Side-chain swaps in a minibinder against a response regulator receiver protein

A phenylalanine on one of the target's helices lay at the centre of the site, with a lysine and a glutamate close by. The target was a response regulator receiver protein from Oscillatoriophycideae, possibly a single domain of it. All structures and binding effects described here were predicted by a model, and none is an experimental finding.

Target sequence: MKKILQPAGYKILSIQEPMAGFAQLIEHKPDLILLDLNMPNANGYSICKFLRETPVFGKTPIIILTAQDTVIDRAKAKLVGATDFISKPPNPQELLLMIEKYLAIANKSKKDPYEILINQPAY

Starting binder, 64 residues: QKLYSIFLFGKNSKGRPRRYLLSLETDDKQEFKMYKVMAESLAEYYRKRGWTVDITFNVREVPQ

Modelled complex:
């Protein structure tokens, strides 16, 4: 993710632990969230549902990253209030266009850099 | 079948009326356990900002 997003000028907040990541998300209030569903002790759909019920993040773009792109998975994403979803591994240009789309227009003054939160495994 | 609910009620230190900061319901016990931890983190965030926050957890039986 960093290799795609940092060259495009985004500030990246990477979160390794789901529960510690949530506290950081609340404090940082990122401009966009990339939510990877591959988490051993947490359900990404459940996290998205929680975020949408929190007024702080009611309108924040949430893009779900998933290895499984079935009709059922798309329905789940919509039900929990995800903005959009993308298959893993993401095509870099498709991902950047999607992020630009959801960050764009409502913010005509540059907030440079935009901050994107990603839940990623530690190396 | 059980239904689990989580509510956060908060009042700003400036005397604004109490309001919902979170309202969730689930029939999944594992989801409820995760939400309890997340709700406690959210409550702590508001308390650091001078809010008085009450968390309520509820469990009720519903017919099958």
């Amino acid at each position: 993710m960093k290799k795609i997003l940092q060259p495009a000028g985004y500030k990246i907040l990477s979160i390794q632990e789901p529960m510690a990541g949530f506290a950081q998300l609340i404090e940082h209030k990122p401009d966009l969230i990339l939510l990877d569903l591959n988490m051993p002790n947490a359900n990404g759909y459940s996290i998205c549902k929680f975020l949408r019920e929190t007024p702080v993040f009611g309108k924040t773009p949430i893009i779900i990253l998933t290895a499984q792109d079935t009709v059922i998975d798309r329905a789940k994403a919509k039900l929990v209030g995800a903005t959009d979803f993308i298959s893993k591994p993401p095509n870099p240009q498709e991902l950047l266009l999607m992020i630009e789309k959801y960050l764009a227009i409502a913010n005509k003054s540059k907030k440079d850099p935009y901050e994107i939160l990603i839940n990623q495994p530690a190396y | 079948q059980k239904l689990y609910s989580i509510f956060l009620f908060g009042k700003n230190s400036k005397g604004r009326p109490r309001r919902y900061l979170l309202s969730l319901e689930t029939d999944d016990k594992q989801e409820f356990k995760m939400y309890k931890v997340m709700a406690e983190s959210l409550a702590e965030y508001y308390r650091k900002r001078g809010w008085t926050v009450d968390i309520t957890f509820n469990v009720r039986e519903v017919p099958q």

The binder met the site with its helix and second strand. Each mutant was built on the best design so far, the current lead, and compared with it. All swaps were in the binder.

Mutant 1. The swap p.Tyr45Ala removed a helix residue that lay against target Ile26 and Glu27 and hydrogen-bonded to Lys29. The mutant was superior by the score and became the current lead. Ala45 touched target Ala23, while binder Tyr46 and Arg49 reached Ile26, suggesting that the smaller side chain let the helix settle closer.

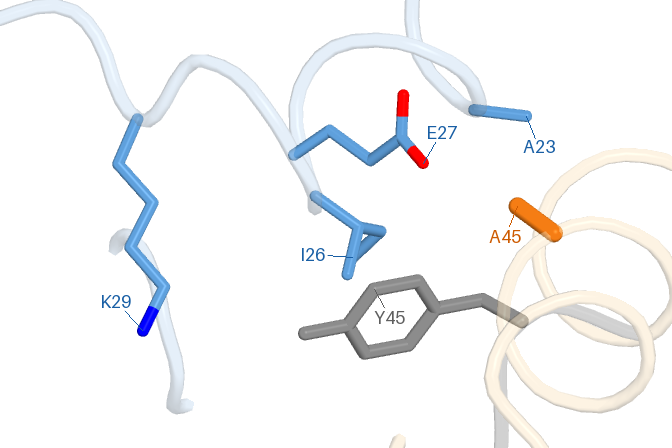
The swap p.Tyr45Ala near target Ala23, Ile26, Glu27 and Lys29, with the old side chain gray, the new one orange and target residues blue. These views use one predicted model apiece and draw its polar contacts as dashes; the text follows the consensus of the predictions, so the two can differ.

Mutant 2. On the strand, p.Leu22Asn and p.Leu24Ile replaced two leucines that rested on target Phe50 and Glu53. The predicted effect was positive, and both were kept. Asn22 hydrogen-bonded to target Thr54 and the backbone of Phe50 and Glu53, while Ile24 added contact with Lys49. These gains may have outweighed the loss of a salt bridge from binder Glu31 to target Lys49, though neither swap was tested alone.

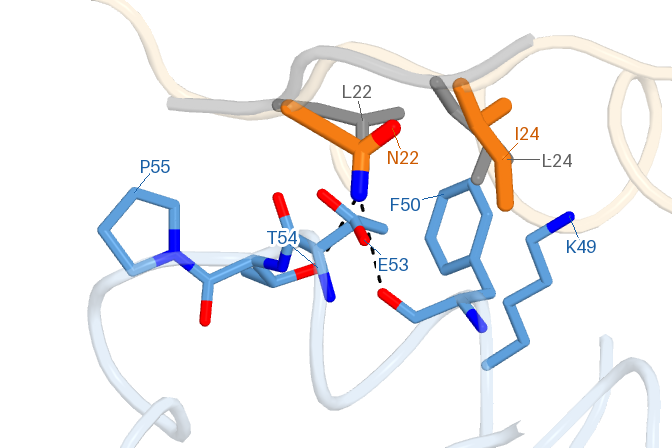
The swaps p.Leu22Asn and p.Leu24Ile beside target Lys49, Phe50, Glu53 and Thr54.

Mutant 3. In the helix, p.Met34Leu altered a contact with target Met19, Ala42 and Asn43. The score barely moved, and the current lead stayed. Leu34 held only Met19, while binder Met38 gained target Ser46, so the lost contacts were apparently minor or compensated.

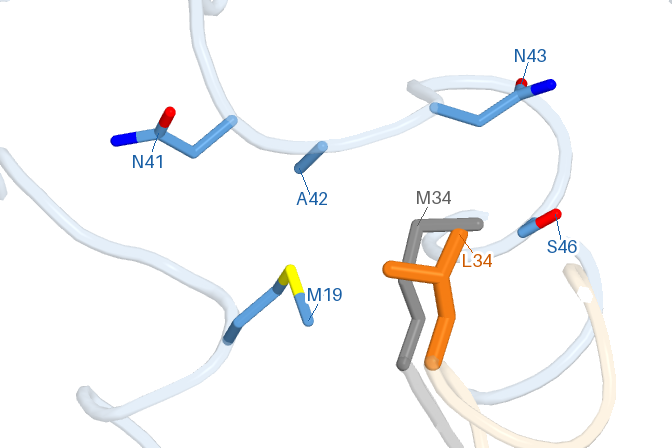
The swap p.Met34Leu near target Met19, Ala42, Asn43 and Ser46.

Mutant 4. This mutant combined p.Glu25Ile and p.Ser41Leu. Strand residue Glu25 had grazed target Lys49, and helix residue Ser41 had hydrogen-bonded to the backbone of target Ala20 and Phe22. The pair was inferior by the score and was dropped. Ile25 made a backbone hydrogen bond to Lys49, but Leu41 only leaned on Met19 and Phe22, and binder Ala45 lost target Phe22 and Ala23. The bulkier leucine may have pushed the helix away.

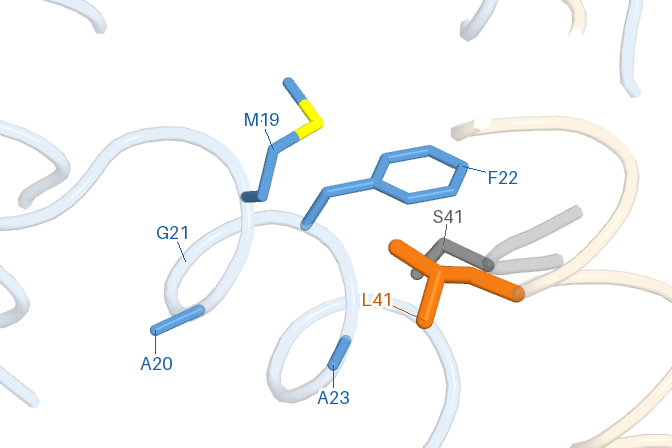
The swap p.Ser41Leu beside target Met19, Ala20, Phe22 and Ala23.

Mutant 5. With p.Ser41Val and p.Tyr46Ile, the same serine was replaced along with a tyrosine touching target Ile26. The predicted effect was neutral, and neither was retained. Val41 met target Phe22 and Ala23, Ile46 made no lasting contact, and the strand traded some contacts for others. The serine's hydrogen bonds were therefore probably dispensable.

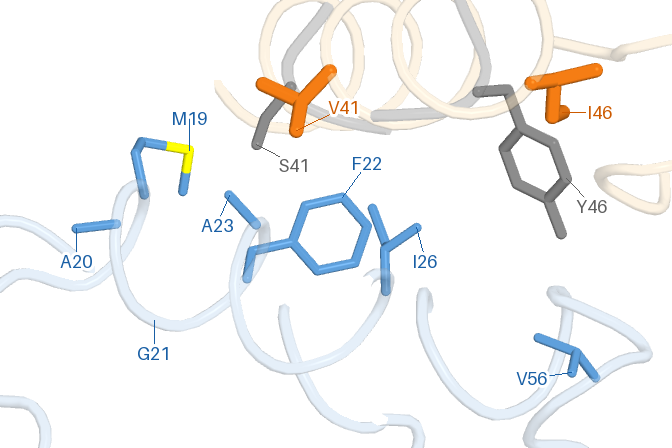
The swaps p.Ser41Val and p.Tyr46Ile near target Phe22, Ala23 and Ile26.

Mutant 6. Three swaps came together: p.Asp27Phe in a loop without steady target contact, p.Tyr35Asn at a helix residue lying on target Ser46 and Phe50, and p.Ser41Asp. By the score this mutant was superior, and it became the current lead. Phe27 stayed off the target, Asn35 kept Phe50, and binder Glu31 regained its salt bridge. Asp41 hydrogen-bonded to the backbone of target Gly21 and Phe22. A carboxylate suits the free amides at the start of a helix, but the gain could not be assigned to one swap.

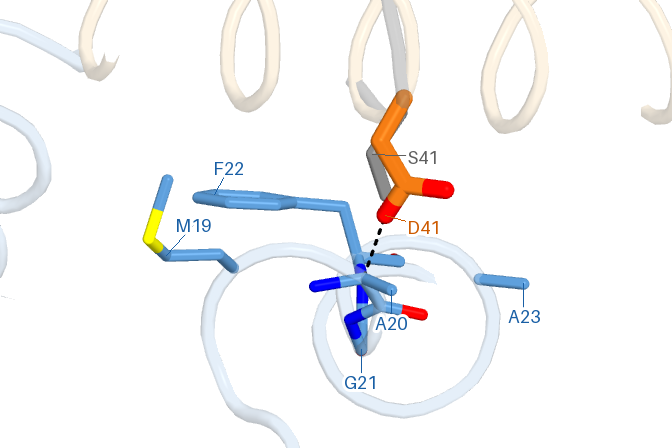
The swap p.Ser41Asp beside target Ala20, Gly21 and Phe22.

Mutant 7. The swap p.Arg18Pro changed a loop residue with no stable target contact. The score was essentially unchanged, and the swap was left behind. Proline made no contact either, consistent with a position outside the interface.

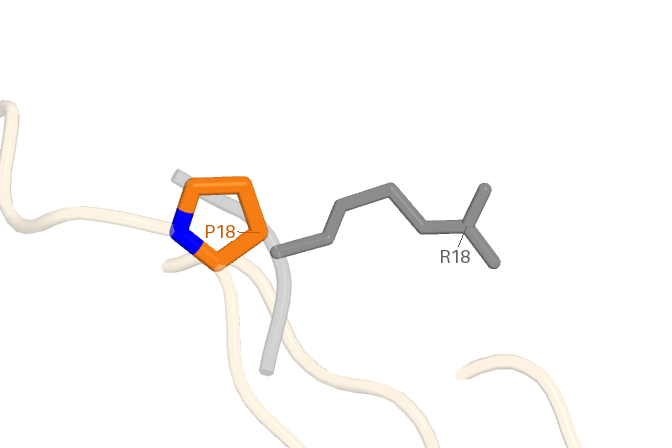
The swap p.Arg18Pro, with no target residue close enough to be drawn.

Mutant 8. Here p.Ile24Leu accompanied p.Arg49Lys. Ile24 had covered target Lys49, Phe50 and Glu53, while binder Arg49 had touched target Ile26 near the like-charged Lys29. The predicted effect was strongly negative, and both were rejected. The new residues kept the same partners, and only the packing of binder Glu31 on target Ser46 disappeared. The contacts did not explain so large a drop.

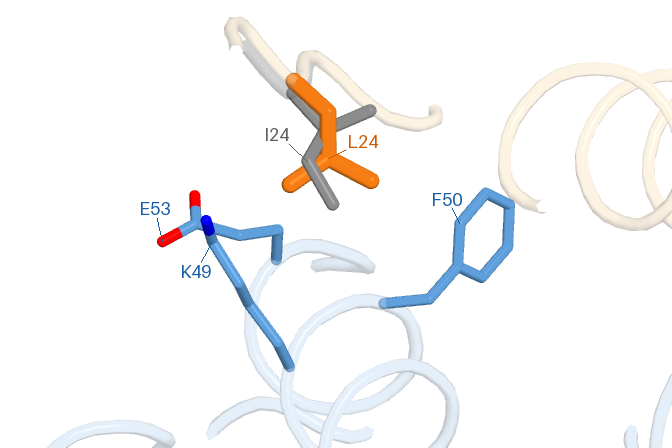
The swap p.Ile24Leu against target Lys49, Phe50 and Glu53.

Mutant 9. The swap p.Val37Met lengthened a helix side chain resting on target Met19. The mutant scored about level with the current lead and was not adopted. Met37 touched the same residue, so the extra length seemed to add nothing.

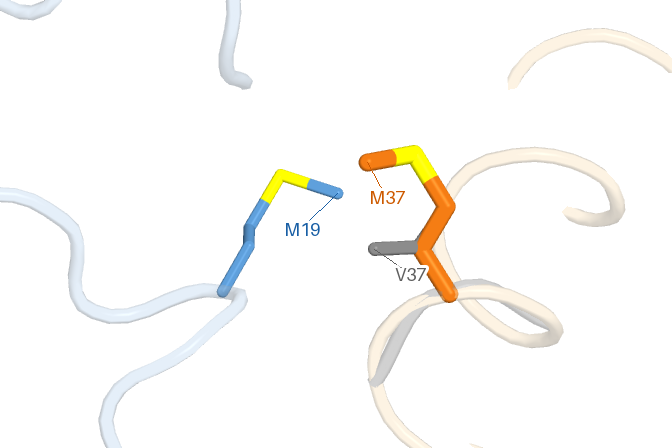
The swap p.Val37Met beside target Met19.

Mutant 10. The swap p.Met34Leu returned with p.Asp41Asn, which removed the charge facing the backbone of target Gly21 and Phe22. The predicted effect was negligible, and the current lead stood. Leu34 again touched only target Met19, while Asn41 bonded to the Met19 backbone and packed against Phe22. A negative charge thus appeared unnecessary at binder position 41.

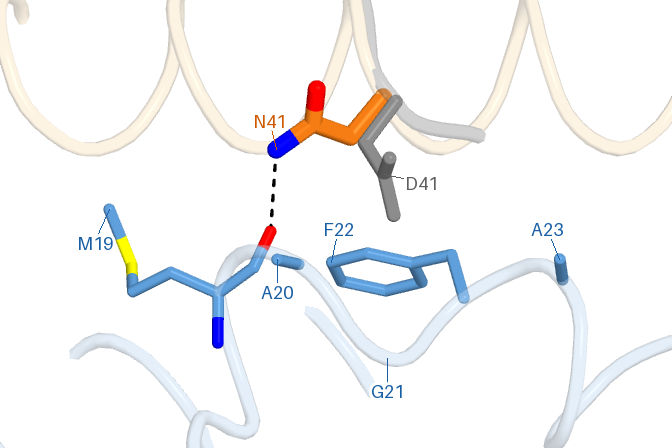
The swap p.Asp41Asn near target Met19, Gly21 and Phe22.

Mutant 11. The swaps were p.Asn22Trp, p.Asp41Ala and p.Arg49Leu. Asn22 and Asp41 had both hydrogen-bonded to the target backbone, and Arg49 had touched target Ile26. The mutant was far inferior by the score and was discarded. It could not be placed reliably on the target, perhaps because two polar anchors were removed at once or because tryptophan was too large.

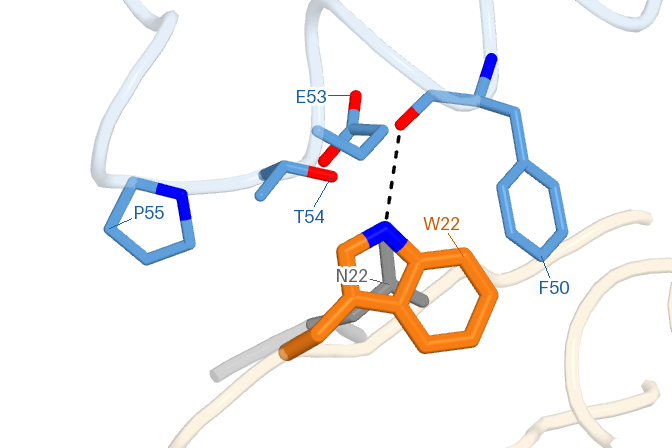
The swap p.Asn22Trp near target Phe50, Glu53, Thr54 and Pro55.

Mutant 12. In this mutant, p.Glu25Arg changed a residue whose backbone bonded to target Lys49, and p.Leu42Glu changed one nestled among target Phe22, Ile26 and Phe50. A strongly negative predicted effect ruled the pair out. No dependable binding arrangement emerged. Burying a carboxylate among hydrophobic residues was a likely cost, although arginine near target Lys49 may also have contributed.

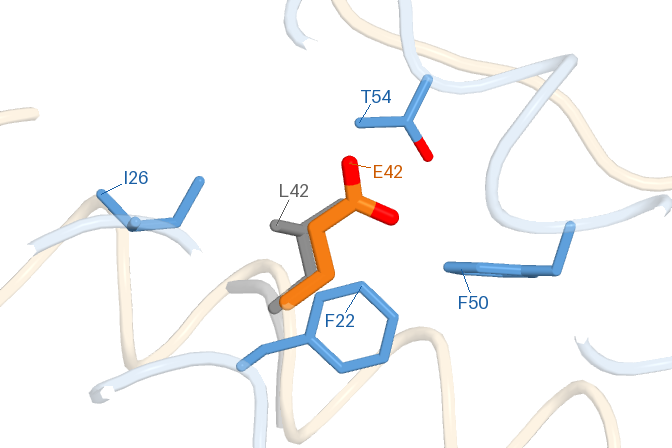
The swap p.Leu42Glu, overlaid on the earlier design's pose, with target Phe22, Ile26 and Phe50.

Mutant 13. The swaps p.Leu21Arg, p.Ile24Val and p.Tyr46Lys came next. Strand residue Leu21 had brushed target Glu53, Thr54 and Pro55, Ile24 had lain over Phe50 and its neighbours, and Tyr46 had met Ile26. The result was much inferior by the score and was set aside. The complex was too uncertain to assign contacts, but reduced hydrophobic cover was a plausible cause.

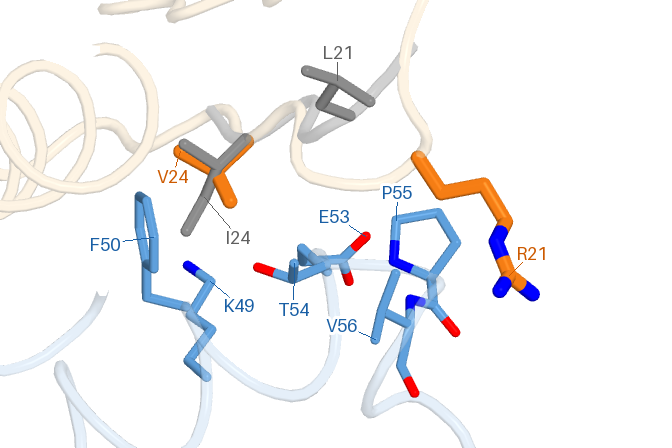
The swaps p.Ile24Val and p.Leu21Arg, overlaid on the earlier design's pose, near target Phe50, Glu53, Thr54 and Pro55.

Mutant 14. This mutant carried p.Ile24Phe, p.Ala39Asp and p.Tyr46Leu. Ile24 and helix residue Ala39 had both touched target Phe50, and Tyr46 had touched Ile26. The predicted effect was sharply negative, so none was kept. The model found no convincing placement, possibly because added bulk and a charge crowded Phe50.

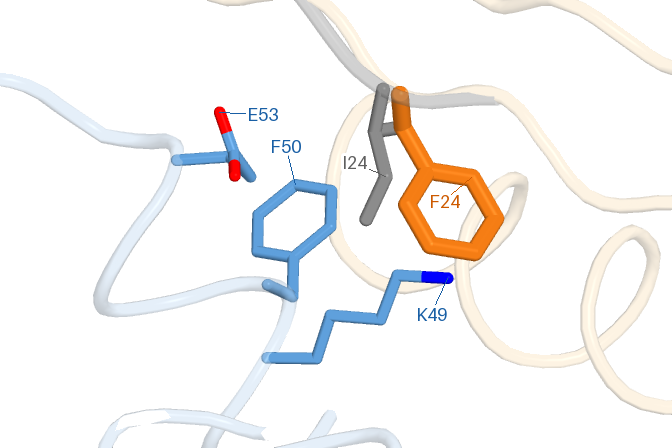
The swap p.Ile24Phe, overlaid on the earlier design's pose, with target Lys49, Phe50 and Glu53.

Mutant 15. The swaps p.Met34His, p.Val37Met and p.Asp41Asn altered two residues on target Met19 and one bonded to the backbone just beyond it. Far inferior by the score, the mutant was abandoned. Its position on the target was uncertain. Since Met37 and Asn41 had been tolerated in separate mutants, the polar histidine was the main suspect, though the combination might have mattered.

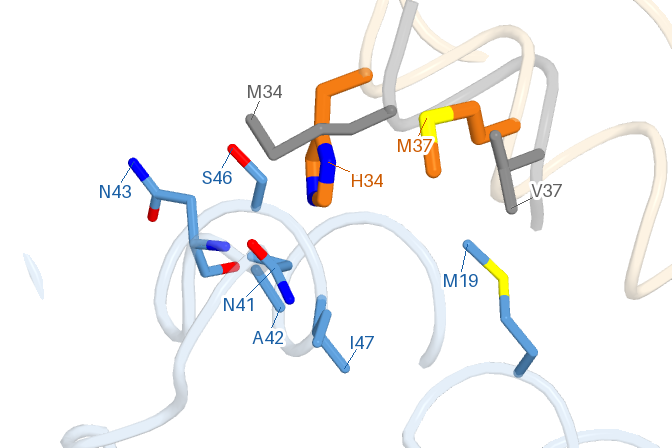
The swaps p.Met34His and p.Val37Met near target Met19, Ala42 and Asn43.

Mutant 16. The swap p.Gln1Met changed the binder's first residue, which had no steady contact with the target. The predicted effect was strongly negative, and glutamine stayed. Met1 made no contact either, yet binder Asn22 lost its bond to target Glu53 and Ile24 lost its packing there. Why a remote swap did this was unclear.

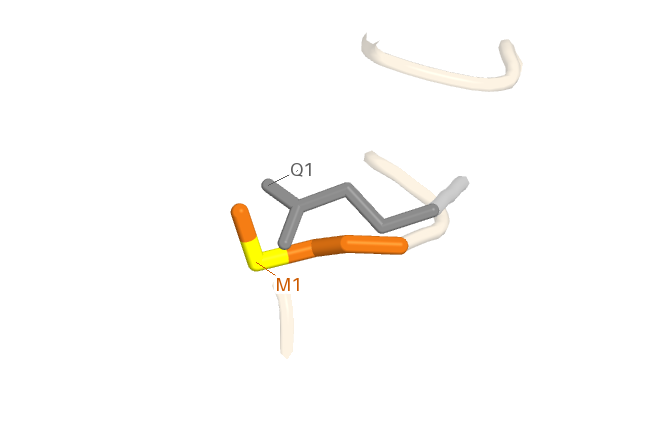
The swap p.Gln1Met, with no target residue near enough to be drawn.

Mutant 17. The swaps were p.Leu21Asp, at the leucine skimming target Glu53, Thr54 and Pro55, and p.Glu31Ala, at a helix residue hydrogen-bonded to target Ser46 and salt-bridged to Lys49. The mutant proved far inferior by the score and was not kept. No trustworthy complex was predicted. Loss of the glutamate's bonds, repulsion between Asp21 and target Glu53, or both could have been responsible.

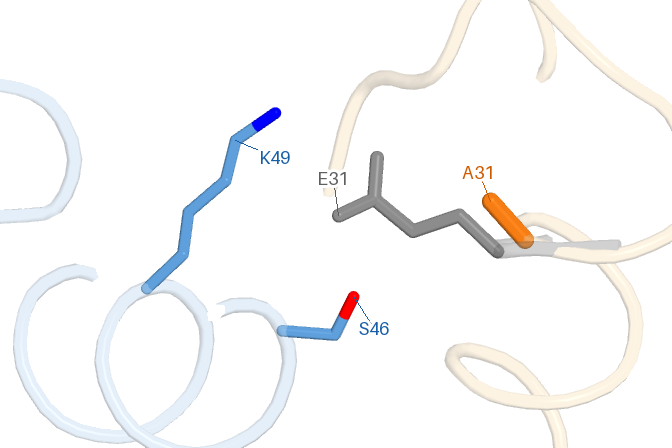
The swap p.Glu31Ala, overlaid on the earlier design's pose, with target Ser46 and Lys49.

The best design was mutant 6, carrying p.Leu22Asn, p.Leu24Ile, p.Asp27Phe, p.Tyr35Asn, p.Ser41Asp and p.Tyr45Ala. It was far superior to the start by the score, and its interface was predicted with confidence.

Final binder: QKLYSIFLFGKNSKGRPRRYLNSIETFDKQEFKMNKVMAEDLAEAYRKRGWTVDITFNVREVPQ

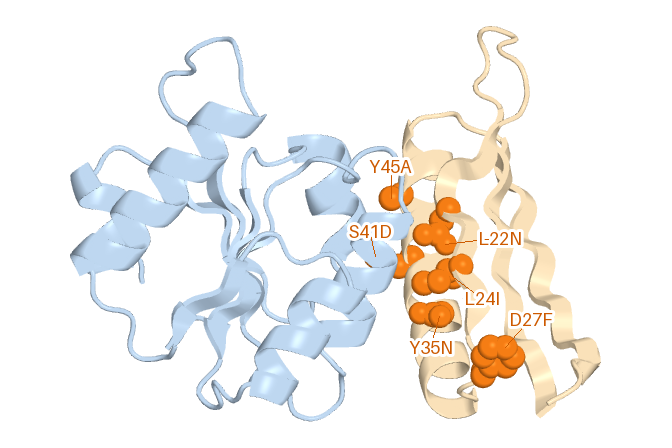
The final complex, with the target pale blue, the binder pale orange and side chains that differ from the start as orange spheres.

The predictions favored a hydrophobic centre, with binder Ile24, Met38, Ala39 and Leu42 around target Phe50, and Leu42 also reaching Phe22 and Ile26. They favored a small residue at binder position 45, and nonpolar side chains at 34 and 37 against target Met19. At the rim, the preferred design had Asn22 bonding to the target backbone, Glu31 pairing with target Ser46 and Lys49, and aspartate or asparagine at binder position 41.

The predictions argued against charges at binder positions 21, 39 and 42, large side chains at 22 and 41, histidine at 34 and replacement of Ile24. Each of these warnings came from combined swaps and remained an inference. Even the remote swap at position 1 was strongly disfavored, so distance from the interface did not guarantee a neutral predicted effect.